Q: The target is an AsnC family protein from Palleronia, and the sequence may be one domain of it.
Target sequence: MMNCVFIHLRCRPGSTYRVADALALKELHSELYSTSGDWDLLMKVYIPEGQDVGRFINDNFLDIEDIERSLTTLTFKAF
Starting binder, a nanobody: QVQLQESGGGLVQAGGSLRLSCAASGRTDEIRAVGWFRQAPGTEREFVAAIFWIDGTTYYADSVKGRFTISIDKAKNTVYLQMNSLKPEDTAVYYCAALTYDSDGRPIRYWGQGTQVTVSS
Structures and verdicts on binding here all come from computation, not from measurement. Numbering each chain straight through, take Gly35→Phe and Pro107→Trp together. Gly35, in the binder's first loop, only grazes target Leu25, while Pro107, in its third loop, rests against target Ala24. Do the changes leave predicted binding intact?

A: No, they are predicted to impair it badly, so the starting design remains the current lead. The variant's pose is too uncertain to read new contacts from. Both side chains are much larger than the ones they replace, so crowding is a plausible cause, but the two can't be separated.

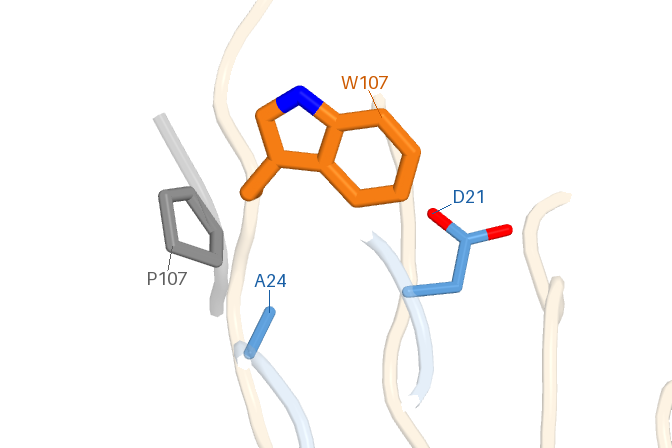
Pro107→Trp laid onto the earlier design's pose, near target Asp21 and Ala24, with the old side chain gray, the new one orange and the target blue. Here and below, any dashes link polar atoms that lie close in one sampled model; the text follows the consensus of the predictions, so the two can differ.

Q: Next, Thr57→Ser in the second loop and Tyr101→Leu in the third. Thr57 lies against target Arg18; Tyr101 touches target Asp21 and hydrogen-bonds to it. Comment on whether this pair favours or disfavours predicted binding.

A: It does neither: predicted binding is about the same, and the current lead stays. Ser57 keeps the Arg18 contact and adds a hydrogen bond to it. Leu101 has no lasting contact with the target, as expected of a side chain that can't hydrogen-bond. Binder Tyr59 also gains contact with Arg18, which may help offset that loss.

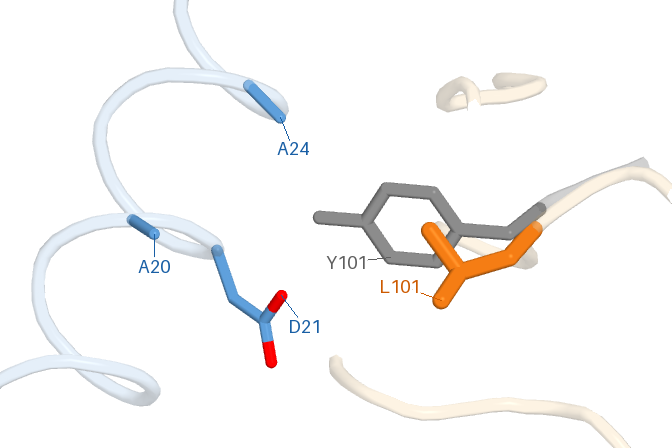
Tyr101→Leu, with target Ala20, Asp21 and Ala24.

Q: Now Arg32→His and Pro107→Ile. Arg32, in the first loop, forms a salt bridge with target Asp21, and Pro107 sits on target Ala24. Is this variant predicted to strengthen or weaken binding to the target?

A: Predicted to weaken it, so the current lead is kept. His32 has only a slight contact with Asp21, while Ile107 still covers Ala24 and reaches target His29 as well. The lost salt bridge may be part of the cost, though the step doesn't isolate it.

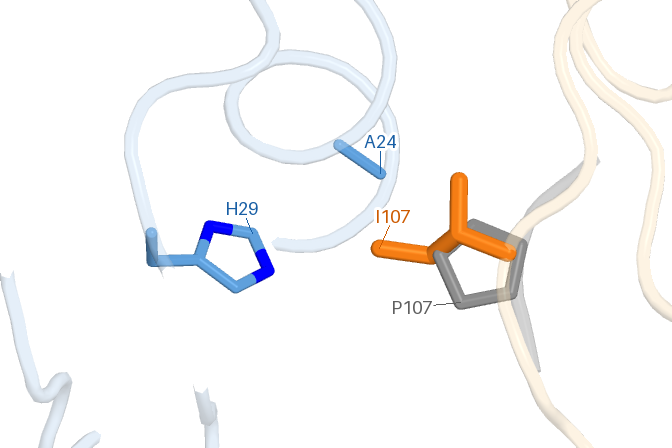
Pro107→Ile, with target Ala24 and His29.

Q: Three together: Phe52→Leu, Tyr59→Leu and Leu99→Asp. In the second loop, Phe52 touches target Arg18, Asp21 and Ala22, and Tyr59 covers target Ala22, Ile64 and Asp66 while hydrogen-bonding to Asp66. Leu99, in the third loop, contacts target Asp21 and Ala24. How does the set look for predicted binding?

A: Poor; predicted binding deteriorates sharply and the current lead stands. No new contacts can be read with confidence. Asp99 would put a negative charge beside negatively charged Asp21, a likely source of repulsion, but the other two changes may matter as much.

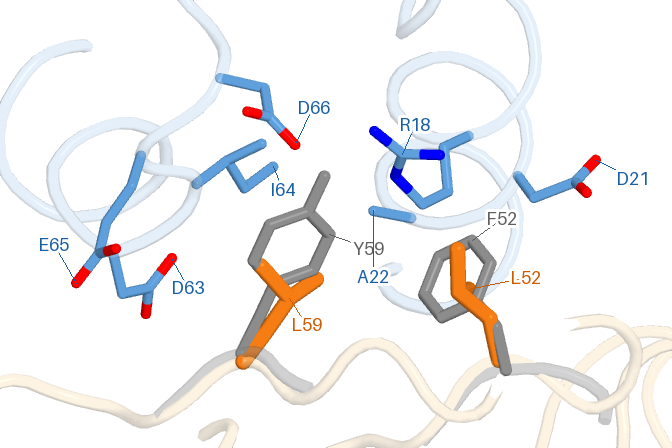
Tyr59→Leu and Phe52→Leu laid onto the earlier design's pose, around target Arg18, Asp21, Ala22, Asp63, Ile64, Glu65 and Asp66.

Q: Consider Arg32→Glu, Gly35→Gln and Tyr101→Asp. Arg32 pairs with target Asp21, Tyr101 hydrogen-bonds to the same residue, and Gly35 just reaches target Leu25. If I introduce all three, does predicted binding go down?

A: Yes, it is predicted to drop, and the current lead is unchanged. The binder settles in a different pose: Glu32 makes slight contact with target Asn58, Asp101 has no stable contact, and the Gln35 side chain touches target Leu62 and hydrogen-bonds to its backbone. Two new negative charges near Asp21 could well disfavour the original arrangement.

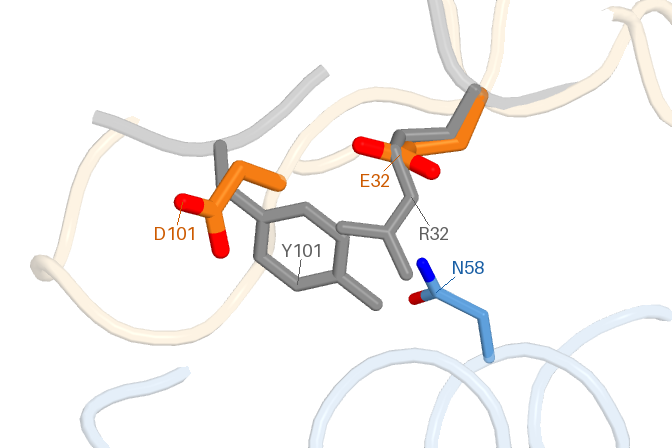
Tyr101→Asp and Arg32→Glu, with the old binder laid onto the new pose, near target Asn58.

Q: Phe52→Met, Tyr59→Asn and Arg109→Gly come next. Phe52 touches target Arg18, Asp21 and Ala22; Tyr59 spans Ala22, Ile64 and Asp66 with a hydrogen bond to Asp66. Arg109, in the third loop, lies on target Leu25 and Glu27 and forms a salt bridge with Glu27. Do these leave predicted binding intact?

A: No, predicted binding is severely impaired, and the current lead holds. The model gives no dependable contacts for the new residues. Gly109 has no side chain with which to cover Leu25 or Glu27, and Asn59 is smaller than Tyr and not aromatic, so lost contact surface is a reasonable inference.

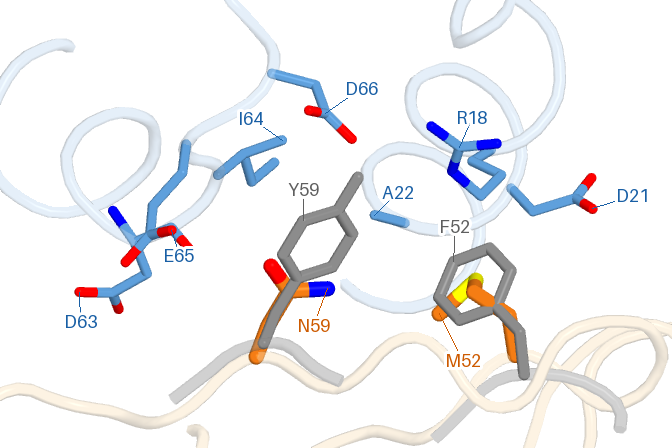
Tyr59→Asn and Phe52→Met, with target Arg18, Asp21, Ala22, Asp63, Ile64, Glu65 and Asp66.

Q: Then Arg32→Gln, Phe52→Val and Asp55→Val. Arg32 pairs with target Asp21, Phe52 contacts Arg18, Asp21 and Ala22, and Asp55, in the second loop, forms a salt bridge with Arg18. Comment on whether the trio favours or disfavours predicted binding.

A: Neither; it is predicted to bind about as well, so the current lead is retained. Val52 still rests on Arg18, but Gln32 and Val55 have only marginal contacts with Asp21 and Arg18. Binder Asp62 also loses its contact with target Leu62. Two salt bridges vanish without a predicted net cost, which the contacts don't explain.

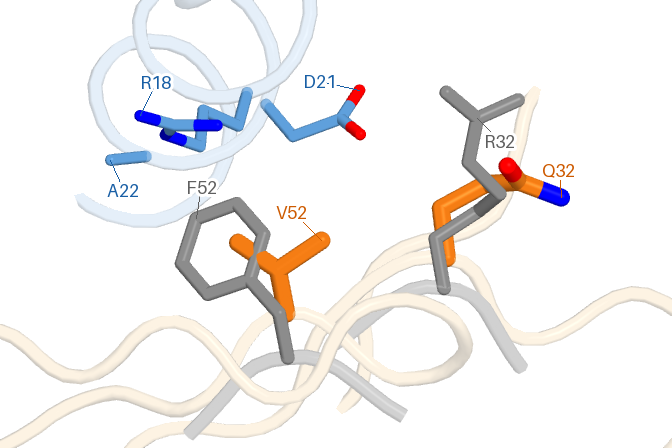
Phe52→Val and Arg32→Gln, with target Arg18, Asp21 and Ala22.

Q: Try Val34→Ile, Phe52→Ile and Leu99→Ile. Val34, in the first loop, lightly meets target Leu25; Phe52 touches Arg18, Asp21 and Ala22; Leu99 touches Asp21 and Ala24. Is this variant predicted to strengthen or weaken binding?

A: Predicted to strengthen it, so all three changes are carried forward in a new current lead. Ile34 still makes only light contact with Leu25, and Ile52 keeps Arg18 alone. Ile99 holds Asp21 and Ala24 and adds Leu25. Better nonpolar cover of Leu25 is one possible reason, even though the Asp62 contact with Leu62 is lost.

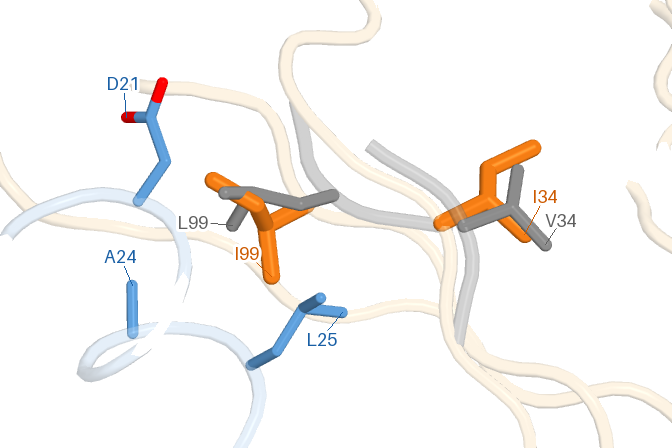
Leu99→Ile and Val34→Ile, with target Asp21, Ala24 and Leu25.

Q: On that lead, change Thr57→Glu and Arg109→Tyr. Thr57 touches and hydrogen-bonds to target Arg18. Arg109 contacts Leu25 and Glu27, has a salt bridge with Glu27, and its side chain hydrogen-bonds to the backbone of Ala24 and Leu25. How does the pair look for predicted binding?

A: Poor; a large loss is predicted, and the current lead stays. The new contacts can't be assigned reliably. By charge alone, Glu57 could suit Arg18, so the result has no simple explanation from that side.

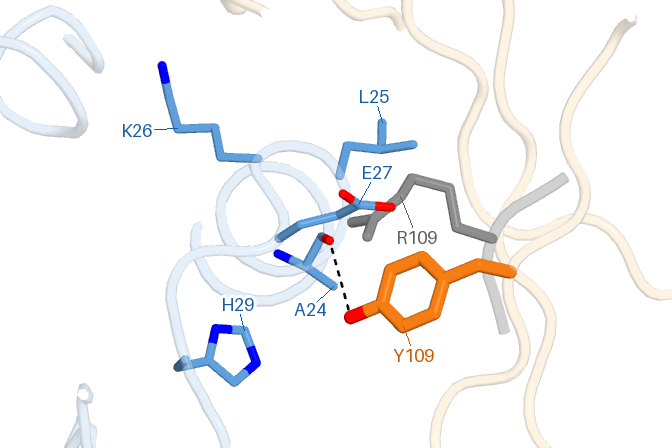
Arg109→Tyr, with target Ala24, Leu25, Lys26, Glu27 and His29.

Q: Asp55→Glu, Ile99→Leu and Arg109→Ile. Asp55 pairs with target Arg18, Ile99 touches Asp21, Ala24 and Leu25, and Arg109 has the Leu25 and Glu27 contacts just described. If I introduce these, does predicted binding go down?

A: No, it is predicted to go up, and the three changes define the new current lead. Glu55 keeps the salt bridge and also lies against Arg18. Leu99 retains Asp21 and Ala24 but not Leu25. Ile109 still covers Leu25 and Glu27 without its predecessor's charge or hydrogen bonds. A nonpolar side chain probably suits Leu25, though the gain can't be assigned to one change.

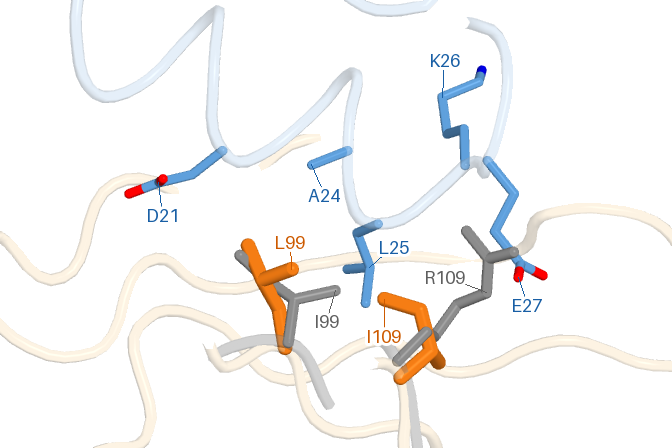
Arg109→Ile and Ile99→Leu, with target Asp21, Ala24, Leu25, Lys26 and Glu27.

Q: Now Arg32→Tyr, Ala50→Lys and Tyr59→Glu. Arg32 pairs with target Asp21; Ala50, in the second loop, slightly contacts Leu25; Tyr59 covers Ala22, Ile64 and Asp66, with a hydrogen bond to Asp66. Do they leave predicted binding intact?

A: No, they are predicted to impair it heavily, and the current lead is kept. The contacts can't be read with confidence. Glu59 would bring a negative charge close to negative Asp66, which is likely unfavourable, but the step mixes three changes.

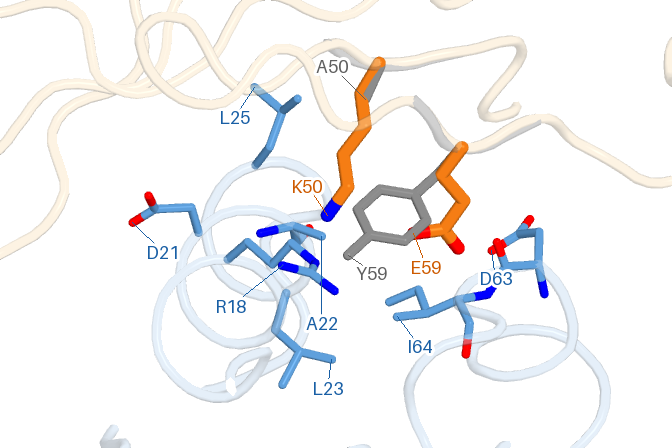
Tyr59→Glu and Ala50→Lys laid onto the earlier design's pose, with target Arg18, Asp21, Ala22, Leu23, Leu25, Asp63 and Ile64.

Q: Arg32→Tyr again, this time with Glu55→Lys. Arg32 pairs with target Asp21, and Glu55 touches and pairs with target Arg18. Comment on whether this favours or disfavours predicted binding.

A: It is predicted to disfavour binding strongly, so the current lead remains. The modelled pose is too unsure to give new contacts. Lys55 would place positive charge near positive Arg18, so repulsion is a likely contributor.

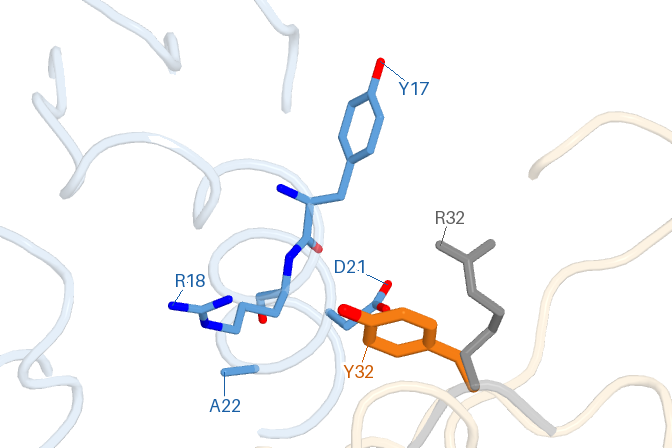
Arg32→Tyr laid onto the earlier design's pose, with target Tyr17, Arg18, Asp21 and Ala22.

Q: Next, Ile52→Tyr, Glu55→Tyr and Ile109→Lys. Ile52 rests on target Arg18, Glu55 touches and pairs with Arg18, and Ile109 covers Leu25 and Glu27. Is the variant predicted to strengthen or weaken binding?

A: Predicted to weaken it greatly; the current lead is unchanged. No trustworthy contacts emerge. Two bulky tyrosines replace smaller residues around Arg18, so poor fit is possible, but nothing here separates them from Lys109.

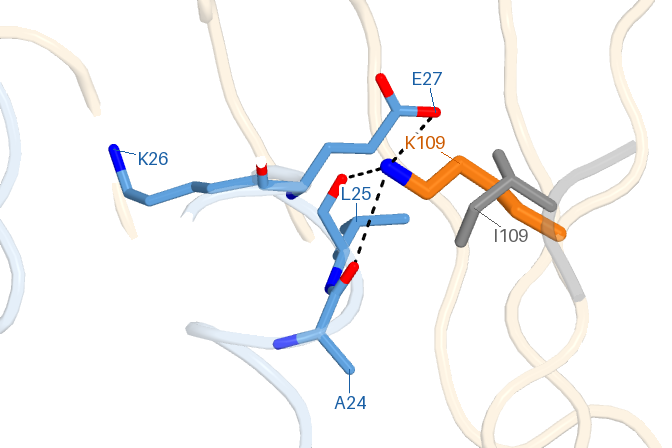
Ile109→Lys, with target Ala24, Leu25, Lys26 and Glu27.

Q: Arg32→Gly, Ile34→Thr and Thr57→Met. Arg32 pairs with target Asp21, Ile34 makes light contact with Leu25, and Thr57 lies on Arg18. How does this look for predicted binding?

A: Poor; predicted binding falls steeply and the current lead stands. Gly32 keeps only a trace of contact with Asp21, Thr34 remains lightly placed by Leu25, and Met57 still covers Arg18. The lost charge pair is the clearest difference, yet Gln32 was tolerated in an earlier combination, so it may not be the whole story.

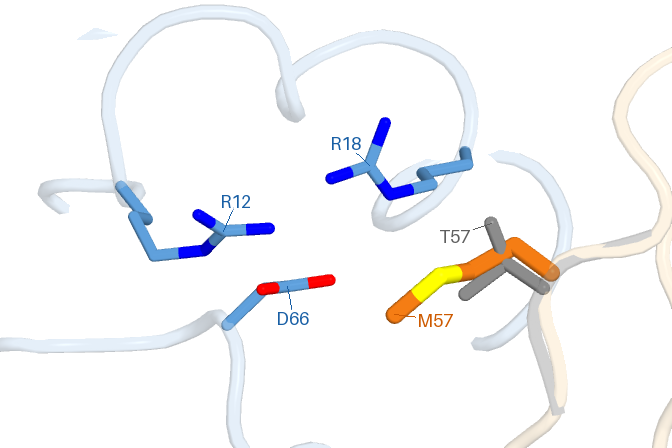
Thr57→Met, with target Arg12, Arg18 and Asp66.

Q: Ile54→Arg and Ile109→Val. Ile54, in the second loop, has no lasting contact with the target, while Ile109 covers target Leu25 and Glu27. If I introduce both, does predicted binding go down?

A: No, it is predicted to go up, and both changes enter the new current lead. Arg54 still has no lasting contact, and Val109 keeps both of its predecessor's. Elsewhere, binder Phe37 gains target Lys26 and Leu99 gains Leu25. That slightly fuller packing may help; what Arg54 contributes isn't visible in the contacts.

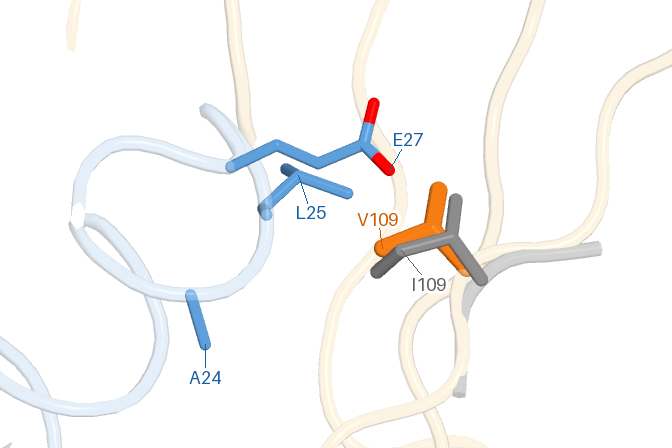
Ile109→Val, with target Ala24, Leu25 and Glu27.

Q: Ile52→Ser, Glu55→Tyr and Val109→Lys. Ile52 rests on target Arg18, Glu55 touches and pairs with it, and Val109 covers Leu25 and Glu27. Do these leave predicted binding intact?

A: No, predicted binding is badly impaired, and the current lead stays. Lys109 gains a salt bridge with Glu27 and a side-chain hydrogen bond to the backbone of Leu25. Binder Ala33 reaches Leu25 and Thr57 hydrogen-bonds to Arg18. Against that, Ser52 scarcely meets Arg18, Tyr55 touches it without a salt bridge, and Asp62 loses a backbone hydrogen bond to target Asp63. The new polar contacts evidently don't compensate in the prediction.

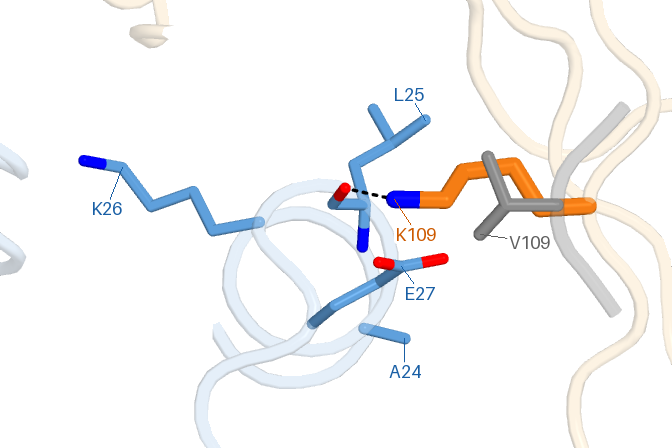
Val109→Lys, with target Ala24, Leu25, Lys26 and Glu27.

Q: Tyr59→Arg and Leu99→Ile. Tyr59 covers target Ala22, Ile64 and Asp66 and hydrogen-bonds to Asp66; Leu99 touches Asp21, Ala24 and Leu25. Comment on whether the pair favours or disfavours predicted binding.

A: It is predicted to disfavour binding by a wide margin, leaving the current lead in place. The new contacts are unresolved. Arg59 has a charge opposite to Asp66, but that evidently isn't enough; losing tyrosine's aromatic ring beside Ile64 may matter. Ile99 featured in an earlier lead, so it is not unsuitable in every context.

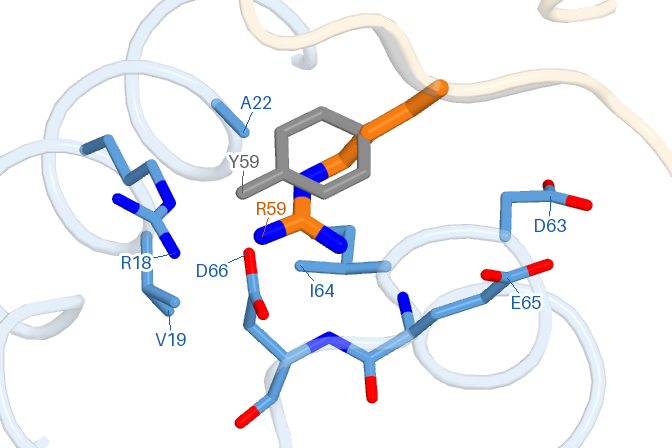
Tyr59→Arg laid onto the earlier design's pose, with target Arg18, Val19, Ala22, Asp63, Ile64, Glu65 and Asp66.

Q: Ile52→Trp and Leu99→Trp. Ile52 rests on target Arg18, and Leu99 on Asp21, Ala24 and Leu25. Is this variant predicted to strengthen or weaken binding?

A: Predicted to weaken it severely, so the current lead holds. The binder moves to another pose, where Trp52 touches target Leu28, Pro48, Gln51 and Phe56 and hydrogen-bonds to Gln51, while Trp99 touches Met2. Two much larger side chains probably don't fit the original interface.

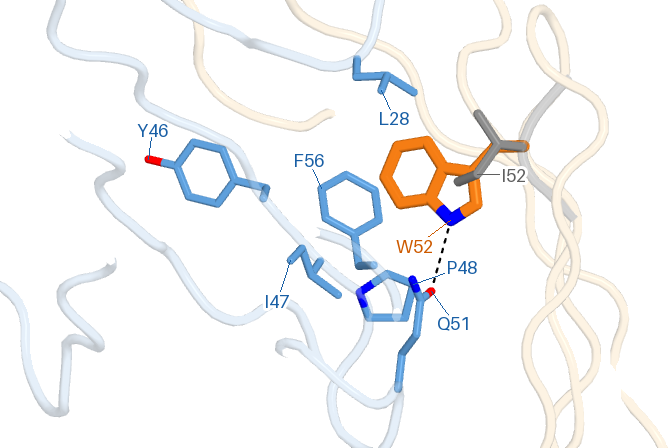
Ile52→Trp, with the old binder laid onto the new pose, near target Leu28, Tyr46, Ile47, Pro48, Gln51 and Phe56.

Q: Arg32→His, Ala33→Tyr and Ala50→Leu. Arg32 pairs with target Asp21, while Ala33 and Ala50 each make slight contact with Leu25. How does this set look for predicted binding?

A: Poor; a large drop is predicted, and the current lead is retained. The new contacts are uncertain. Tyr33 and Leu50 are both bulkier than alanine, so crowding near Leu25 is plausible, alongside the loss of Arg32.

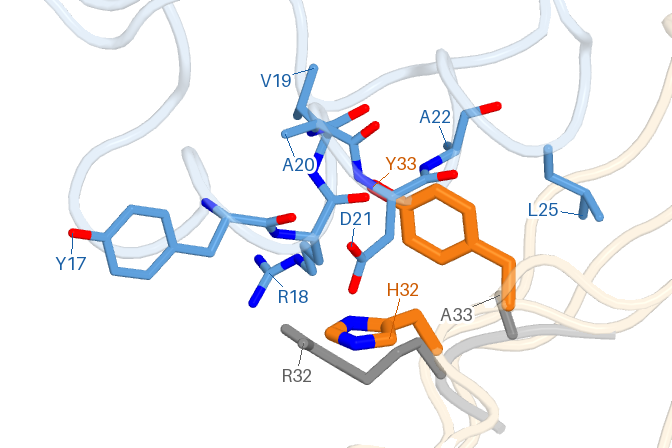
Ala33→Tyr and Arg32→His laid onto the earlier design's pose, with target Tyr17, Arg18, Val19, Ala20, Asp21, Ala22 and Leu25.

Q: Which design leads after all these steps, and how does it differ from the start?

A: The one that introduced Arg54 and Val109. Relative to the start it carries Val34→Ile, Phe52→Ile, Ile54→Arg, Asp55→Glu and Arg109→Val, and its predicted binding is far better. Confidence in its modelled interface is moderate.
Final binder: QVQLQESGGGLVQAGGSLRLSCAASGRTDEIRAIGWFRQAPGTEREFVAAIIWREGTTYYADSVKGRFTISIDKAKNTVYLQMNSLKPEDTAVYYCAALTYDSDGRPIVYWGQGTQVTVSS

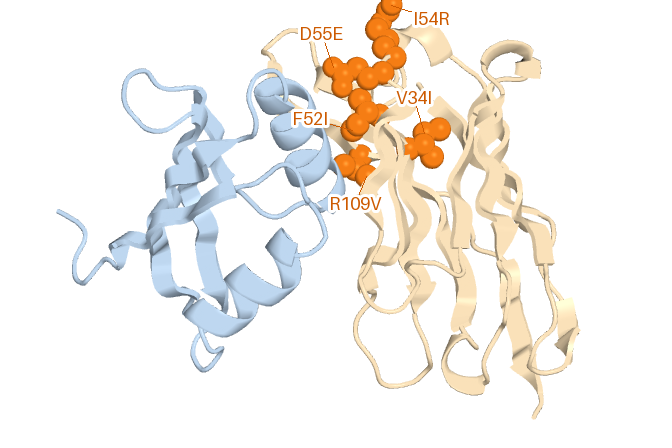
The whole final complex, target pale blue and binder pale orange, with the side chains that differ from the start as orange spheres.

Q: What does this target want from a binder?

A: The predictions favour nonpolar cover over the helix residues Ala24 and Leu25, flanked by polar and charged contacts. At 109, Ile and Val appear in improved designs, while Gly, Tyr and Lys appear only in much weaker ones. At 99, Leu and Ile both feature in leads; Asp and Trp do not. Small residues look safest at 33, 35 and 50, where every larger replacement tried came with a loss. Pro107 is also best kept on present evidence.

Around Arg18, the predictions favour Ile at 52 and an acid at 55, with Glu in the final design. Val at both positions was tolerated in one combination, so neither the exact side chain nor the salt bridge is proven essential. Lys or Tyr at 55 is better avoided. Thr57 can apparently give way to Ser, but Glu and Met came with large losses.

Tyr59 deserves the most caution: Leu, Asn, Glu and Arg all accompanied severe predicted losses, consistent with a need for both its ring and its hydrogen bond to Asp66. Arg32 suits acidic Asp21, although Gln was tolerated once. Tyr101's hydrogen bond to Asp21 looks less critical, since Leu was tolerated there, but Asp was part of a weaker variant.

Every step combined changes, so these are preferences for positions in context, not proven effects of single residues. Lys109 adds one more caution: gaining a salt bridge doesn't guarantee better predicted binding when other contacts are lost.